Designing a minibinder against a ferredoxin domain protein

A tyrosine sat near the end of a target helix, next to a leucine, in an otherwise acidic stretch. That small hydrophobic patch was part of our site on a (2Fe-2S) ferredoxin domain-containing protein from Bacillales. Every structure and binding effect you will meet here was computed, and none was measured.

Here was the target: MDKHKAVPKVLTEEERQKKRALSKRLMSSMKQHVLVCNGGCCTIRGDSEAVLQSFKEAVELYDTENSIRVTATQCLSRCGDACSVVVYPEGAWYKHLKPEDIAAFVQEHLLKQNLKESHLSYLYEQGQFVSREAT

And here was the 66-residue starting binder: GELERRLTEENYHEMMREIAREYHNSPEFREIVREAKYLLIYEGASEEEMKRRGVEKAKEFLRRQQ

In silico complex, binder last:
């Protein structure tokens, strides 16, 4: 083991192939990509670090097929929606998700591929984002 | 108990999610889940191999819970 990891700047071909296989498996299993705003306003107003931790725990426990990837982003320019959470490929932009909402959100909406209408701000429909907020 | 008897390789994903709803606060159960994902992600185990080992580990855990 130690002898092989001493190659300082270059992965072995075997290591490179393992990383490619891993990347392919992760991309092939992914059904949803969740983007969590961790920009300044969502951190302050939306407790985005706790939301991210809640996603990490819920996905670890409930996403047994590795179908959900969660990524922290910089500001998504939706500060009034803190904490802002976006789900692709659906193009669903959610508002006001709190840490305590996340376990149910993952189980009842993400894994079942159902929209959480109560917290939906915008949805990508037929080539554009349409407001889904109540009037 | 009942969860342990119901768990099979065929219903692995549904059952593990159901078990997790009850045992999400157990560090031991969390480690079982983490190990199963590690097999798939980093060791490249097949779904079949992961399910076989995952069912075994989860049943042992459930037996200890009575």
């Amino acid at each position: 083991m130690d002898k092989h990891k001493a190659v300082p700047k270059v992965l072995t071909e075997e290591e490179r192939q393992k990383k490619r296989a891993l990347s392919k498996r992760l991309m092939s299993s992914m059904k949803q990509h969740v983007l969590v705003c961790n920009g300044g306003c969502c951190t302050i107003r939306g407790d985005s670090e706790a939301v991210l931790q809640s996603f990490k725990e819920a996905v670890e426990l409930y996403d047994t097929e590795n179908s959900i990837r969660v990524t922290a982003t910089q500001c998504l320019s939706r500060c009034g929606d803190a904490c802002s959470v976006v789900v692709y490929p659906e193009g669903a932009w959610y508002k006001h998700l709190k840490p305590e909402d996340i376990a149910a959100f993952v189980q009842e909406h993400l894994l079942k591929q159902n929209l959480k209408e109560s917290h939906l701000s915008y949805l990508y429909e037929q080539g554009q984002f349409v407001s889904r907020e109540a009037t | 108990g009942e969860l342990e008897r119901r768990l099979t390789e065929e219903n692995y994903h549904e059952m593990m999610r159901e078990i997790a709803r009850e045992y999400h606060n157990s560090p031991e159960f969390r480690e079982i889940v983490r190990e199963a994902k590690y097999l798939l992600i980093y060791e490249g185990a097949s779904e079949e191999e992961m399910k076989r080992r995952g069912v075994e580990k989860a049943k042992e855990f459930l037996r200890r819970q009575q």

The binder's first helix laid R17, A20 and R21 against target Y62, while H13 reached the target loop at T64 and E65. Its second helix brought R30, R34 and K37 to the region around target E60 and L61, and I41 and Y42 to another target helix, around L22. Each trial made two swaps in the template, the best binder so far.

1. With R34->E + L40->E, the predicted hold on the target loosened sharply. Binder R34 had formed a salt bridge with target E60, while L40 only grazed target R25, T64 and N66. No reliable pose emerged, plausibly because two new carboxylates faced an acidic surface.

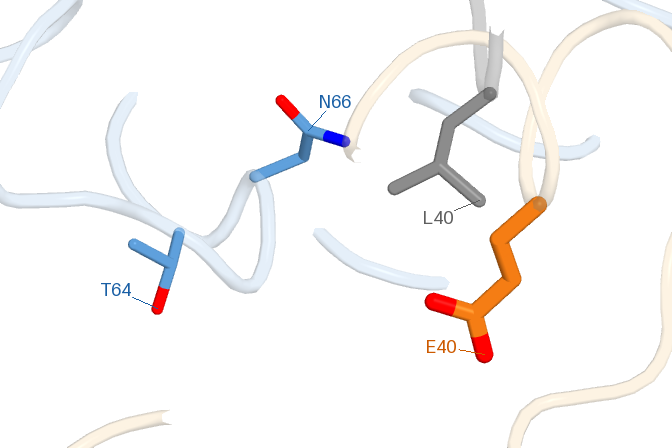
L40->E near target T64 and N66, with the old side chain gray, the new one orange and target residues blue. These views use one predicted model apiece and draw its polar contacts as dashes; only those that persist from model to model count as bonds in the text.

2. Predicted binding after H13->Y + L40->P deteriorated. The histidine had hydrogen-bonded to target T64 and rested against T64 and E65, but the variant could not be placed with confidence. Tyrosine may have fitted that loop poorly, or proline may have disrupted the second helix.

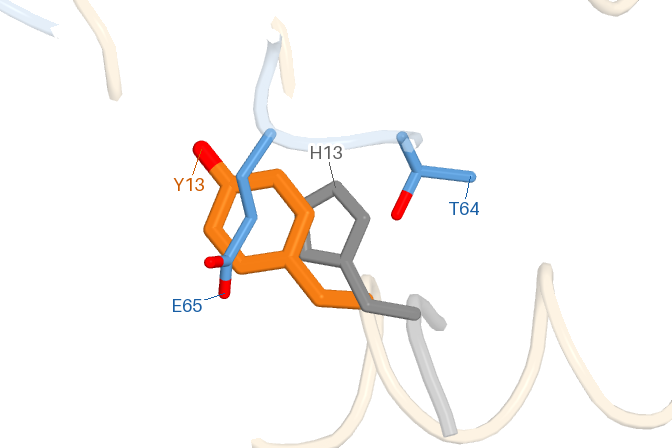
H13->Y beside target T64 and E65.

3. A20->F + K37->V, placed in the template, shifted modelled binding very unfavorably, leaving no dependable pose. Binder A20 had nestled against target L61 and Y62, perhaps with no room for a ring. Binder K37 had donated hydrogen bonds to the backbone of target V59, E60 and D63, which a valine side chain cannot do.

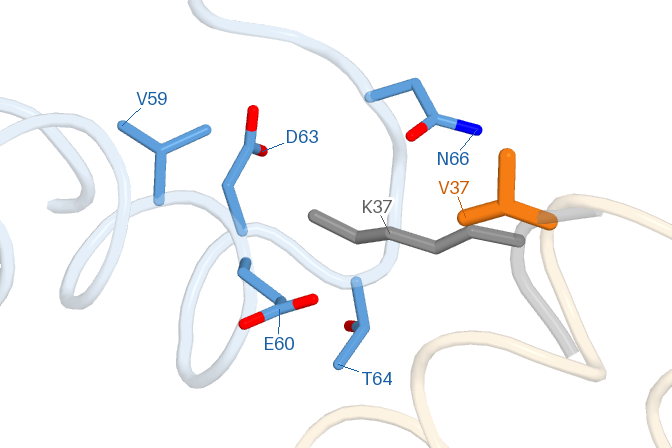
K37->V, laid onto the earlier pose, with target V59, E60, D63, T64 and N66.

4. With H24->M + L40->F, the computed hold loosened. Binder loop residue H24 had leaned on target L61, which methionine only brushed. A backbone hydrogen bond to target R25 passed from binder I41 to F40, and binder R17 gained contacts with target Y62, E65 and L111. Those gains apparently did not pay for the rearrangement.

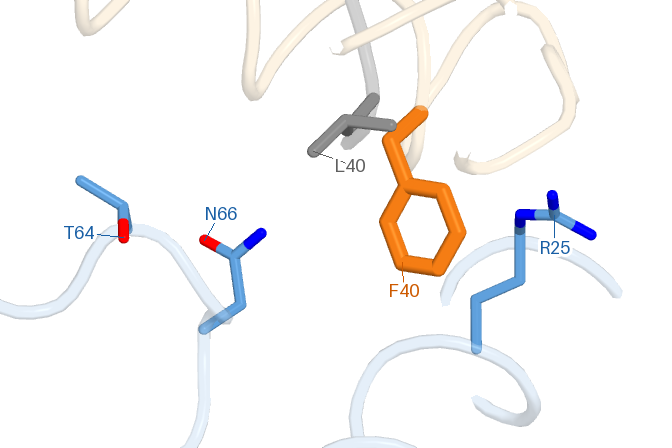
L40->F with target R25, T64 and N66.

5. Expected binding after H13->N + A20->I deteriorated greatly, and the pose became uncertain. Asparagine may not have reproduced the histidine's fit against target T64 and E65, while branched isoleucine could have crowded target L61 and Y62.

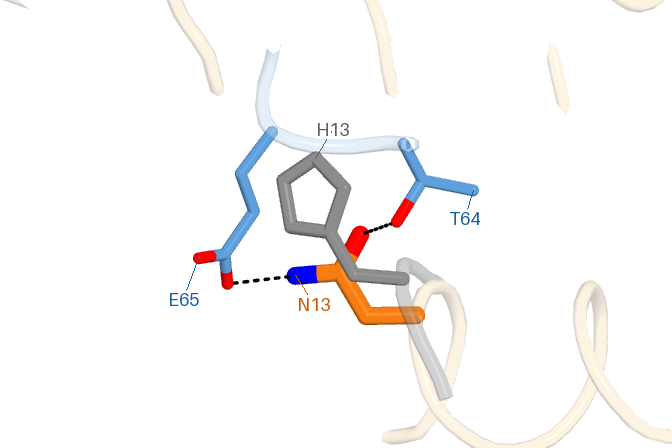
H13->N next to target T64 and E65.

6. H13->Y + R21->F shifted predicted binding strongly for the worse. Binder R21 had lain against target Y62 and hydrogen-bonded to Q107, a bond phenylalanine cannot offer. With no trustworthy pose, that change could not be separated from the larger ring facing target T64.

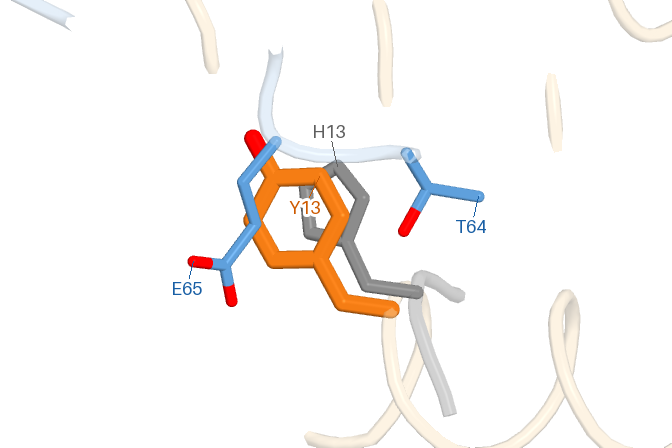
H13->Y and target loop residues T64 and E65.

7. With K37->E + I41->L, the modelled hold loosened greatly, and no clear pose remained. Glutamate probably repelled the target backbone oxygens that lysine had bonded to, along with acidic E60 and D63. Leucine also reshaped a side chain that had touched target L22, L26 and N66.

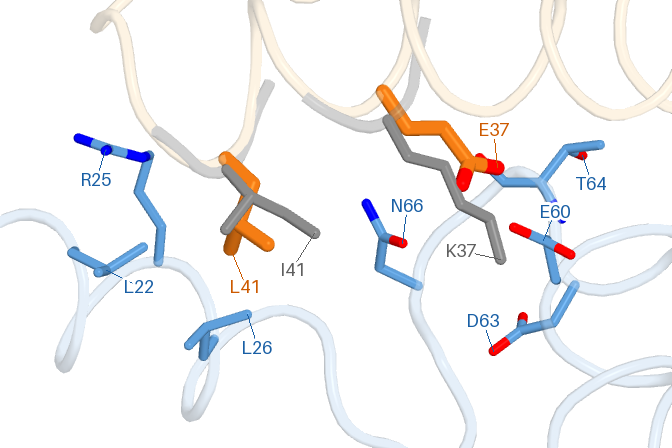
K37->E + I41->L, laid onto the earlier pose, with target L22, R25, L26, E60, D63, T64 and N66.

8. Computed binding after R17->M + R21->S deteriorated. Both arginines had rested on target Y62. Methionine settled against target L111 instead, and serine lost the hydrogen bond to target Q107 and scarcely reached Y62. Uncovering the tyrosine was a plausible cost.

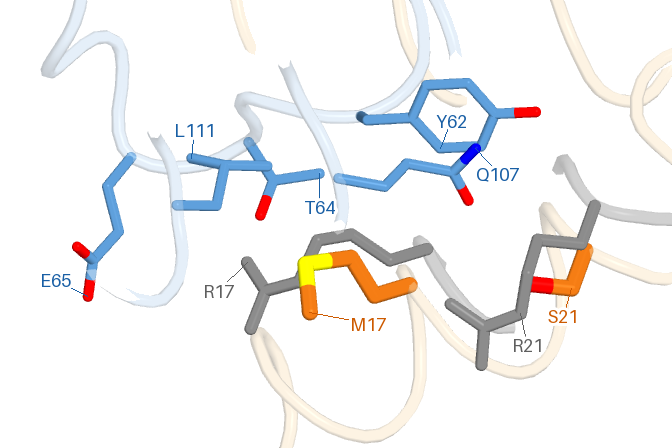
R17->M + R21->S among target Y62, T64, E65, Q107 and L111.

9. R17->E + K37->R shifted expected binding unfavorably and left the pose unresolved. The first swap reversed a charge beside target Y62, near acidic E65. The second kept its charge, but arginine's broad tip may not have suited the target backbone where lysine had bonded.

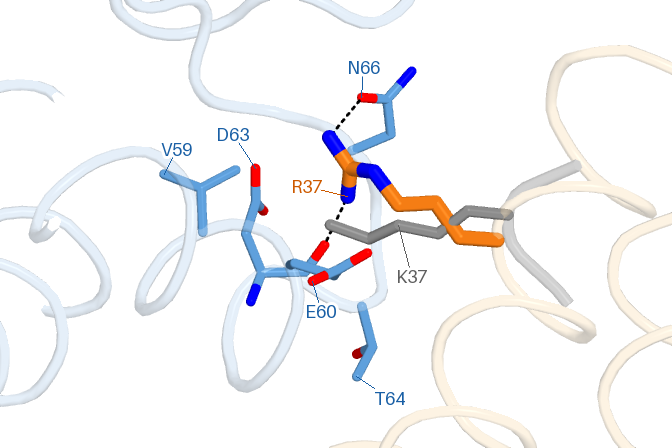
K37->R with target V59, E60, D63, T64 and N66.

10. With R21->M + R34->K, the predicted hold was essentially unchanged, and the template stayed. Lysine preserved the salt bridge to target E60 and also packed against it. Methionine gave up the bond to target Q107 and only skimmed Y62, suggesting that those contacts were dispensable or that the lysine compensated.

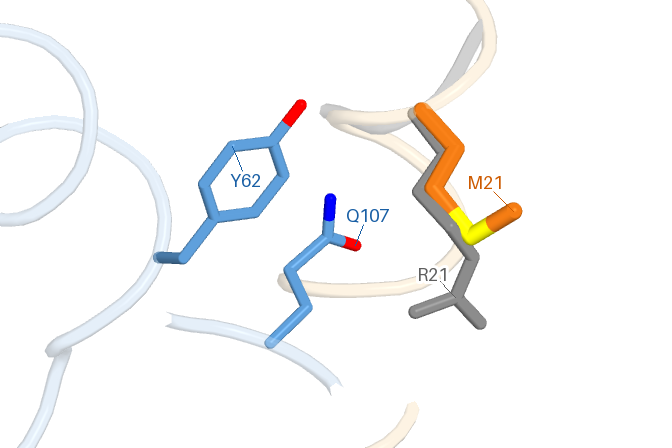
R21->M beside target Y62 and Q107.

11. Modelled binding after Y12->F + H13->P deteriorated, with no convincing pose. Binder Y12 had made no lasting target contact. Proline was the likelier culprit, since it removed the histidine that bonded to target T64 and could have distorted the first helix.

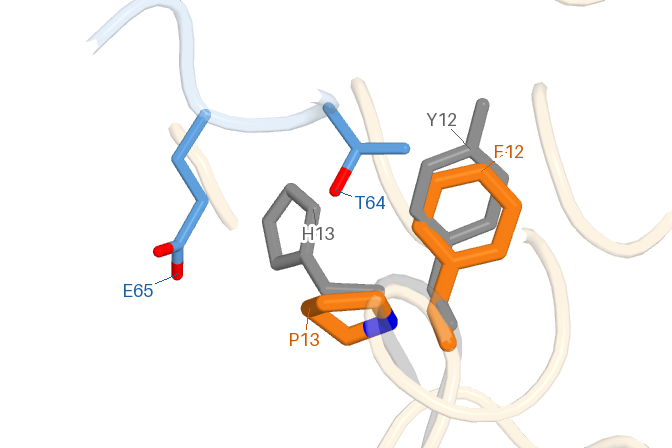
Y12->F + H13->P near target T64 and E65.

12. K37->E + I41->Q shifted computed binding very unfavorably, and the binder found no settled position. Again a carboxylate replaced the lysine facing target E60 and D63. This time a polar amide also replaced the isoleucine on target L22 and L26, probably a poor match for leucines.

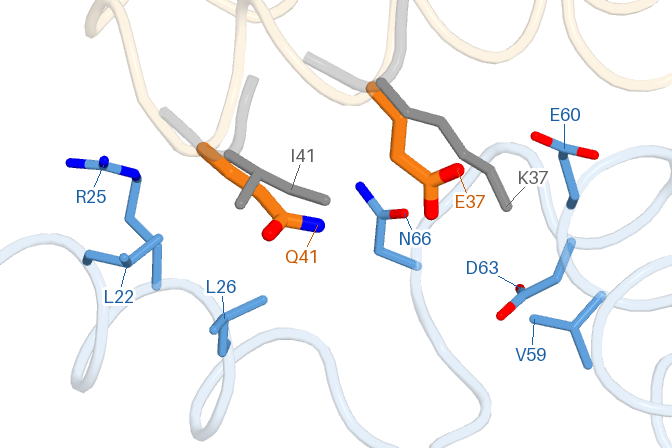
K37->E + I41->Q, laid onto the earlier pose, with target L22, R25, L26, V59, E60, D63 and N66.

13. With R17->K + R30->M, the expected hold loosened sharply. These arginines had lain on target Y62 and L61, respectively. Losing their flat, hydrogen-bonding tips and one positive charge may have mattered, but there was no reliable pose to explain so large a drop.

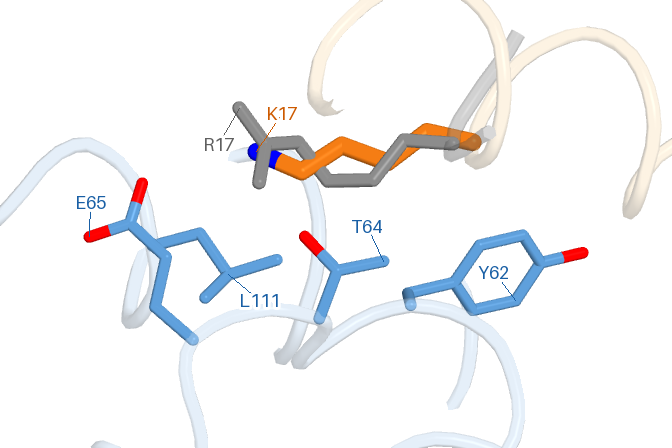
R17->K with target Y62, T64, E65 and L111.

14. Predicted binding after R34->L + I41->M improved greatly, and this design became the template. Leucine traded the salt bridge with target E60 for packing. Methionine kept the backbone hydrogen bond to target R25 and the contacts with L26 and N66, but lay along R25 instead of L22. Elsewhere, binder R30 bonded to the backbone of target E57, binder V33 met target L61, and binder K37 met target T64. The pair seemed to seat the whole second helix better.

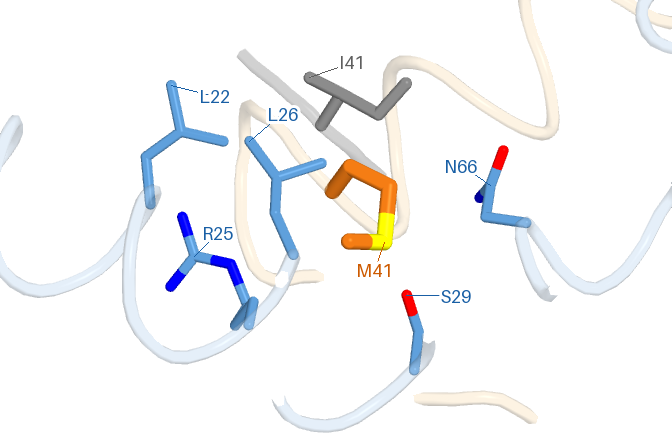
I41->M among target L22, R25, L26, S29 and N66.

15. R17->K + R21->L, placed in the new template, shifted modelled binding strongly for the worse. Here binder R17 had a salt bridge to target E65. Lysine touched target Y62 and L111 but lost that bridge, while leucine lost the hydrogen bond to target Q107. Together, the swaps apparently cost the first helix two polar anchors.

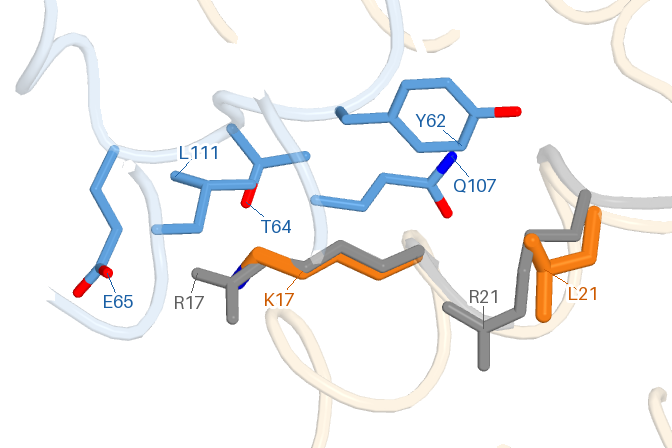
R17->K + R21->L with target Y62, T64, E65, Q107 and L111.

16. With M16->Q + R21->I, the computed hold loosened greatly, leaving the pose in doubt. Binder M16 had merely grazed target T64, and R21 had bonded to target Q107. Losing that bond had been tolerated in trial 10, so the contacts did not fully explain this result.

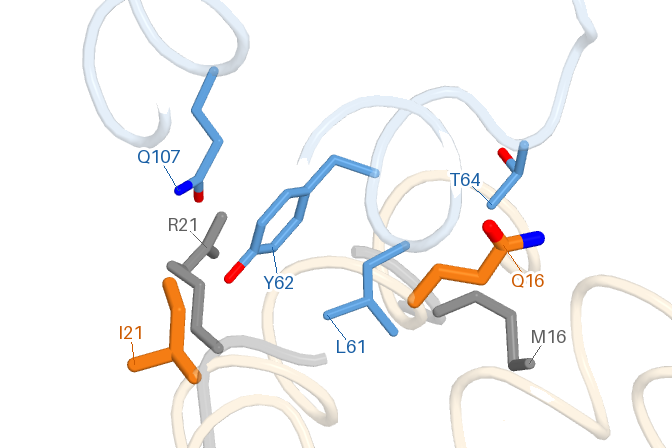
M16->Q + R21->I, laid onto the earlier pose, with target L61, Y62, T64 and Q107.

17. Expected binding after H13->S + M41->I deteriorated severely. Serine hydrogen-bonded to target E65 but lost the histidine's packing and its bond to target T64. Isoleucine kept the backbone bond to target R25 without lying along that residue. Binder F29 and K37 also lost contact with target L61 and N66, respectively, so thinner packing across the interface was a likely cause.

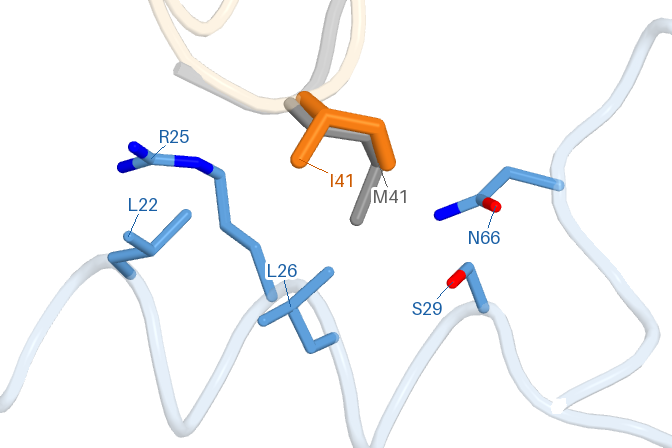
M41->I among target L22, R25, L26, S29 and N66.

18. V33->R + L34->R shifted predicted binding favorably, and both were carried forward. Where valine had touched target L61, R33 hydrogen-bonded to the backbone of target E60 and L61 and pressed against E60 and T64. The restored R34 recovered its salt bridge to target E60. Binder K37 lost two bonds to the target backbone and R30 lost one, so R33 may have taken over part of their job.

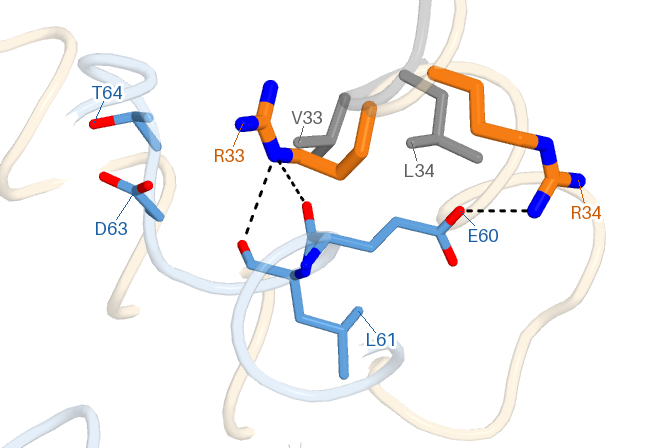
V33->R + L34->R with target E60, L61, D63 and T64.

19. With H24->R + A45->V, the modelled hold tightened, and both loop swaps were kept. Arginine only brushed target L61 and Y62, where histidine had rested on L61, and binder position 45 made no lasting target contact before or after. The contacts did not explain the gain.

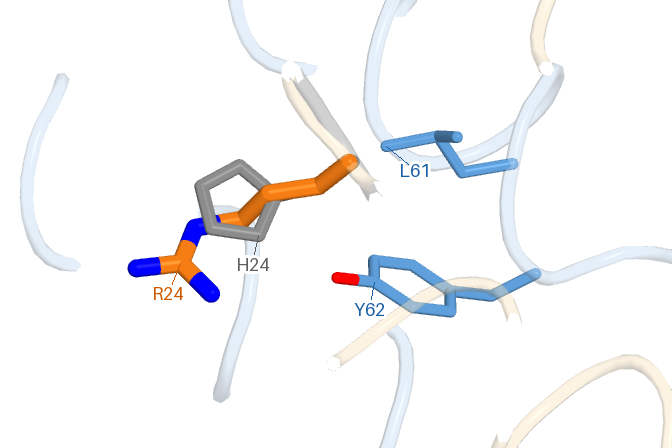
H24->R near target L61 and Y62.

That last design was the best overall, with far better predicted binding than the start. It carried H24->R + V33->R + I41->M + A45->V, with position 34 back at arginine.

Its sequence was: GELERRLTEENYHEMMREIAREYRNSPEFREIRREAKYLLMYEGVSEEEMKRRGVEKAKEFLRRQQ

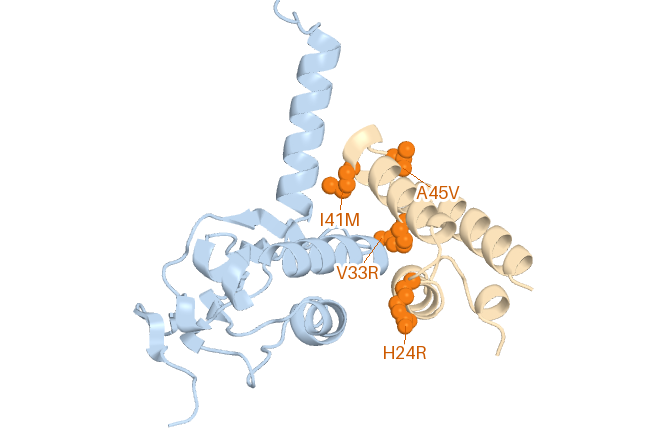
The whole final complex, with the target pale blue, the binder pale orange and side chains that differ from the start as orange spheres.

So what did this target want? Because swaps came in pairs, preferences at single positions remained inferences. On the binder's first helix, the predictions favored histidine at 13 against target T64 and E65, a small alanine at 20 against target L61 and Y62, and arginines at 17 and 21 over the tyrosine, although methionine at 21 was tolerated once.

On the second helix, they favored arginines at 30, 33 and 34, covering target E60 and L61 and bonding to the carboxylate or backbone, with binder F29 also on target L61. Lysine and leucine were workable at 34. Methionine at 41 suited target R25, L26 and N66, with binder Y42 alongside on target L22. Lysine remained the safest choice at 37, even though it was no longer among the main contacts at the end.

The predictions disfavored designs with acidic residues at binder positions 17, 34, 37 or 40, bulk at 20, or proline in either helix. They favored long, positive side chains around the target's acidic stretch and snug nonpolar contact on its leucines and tyrosine.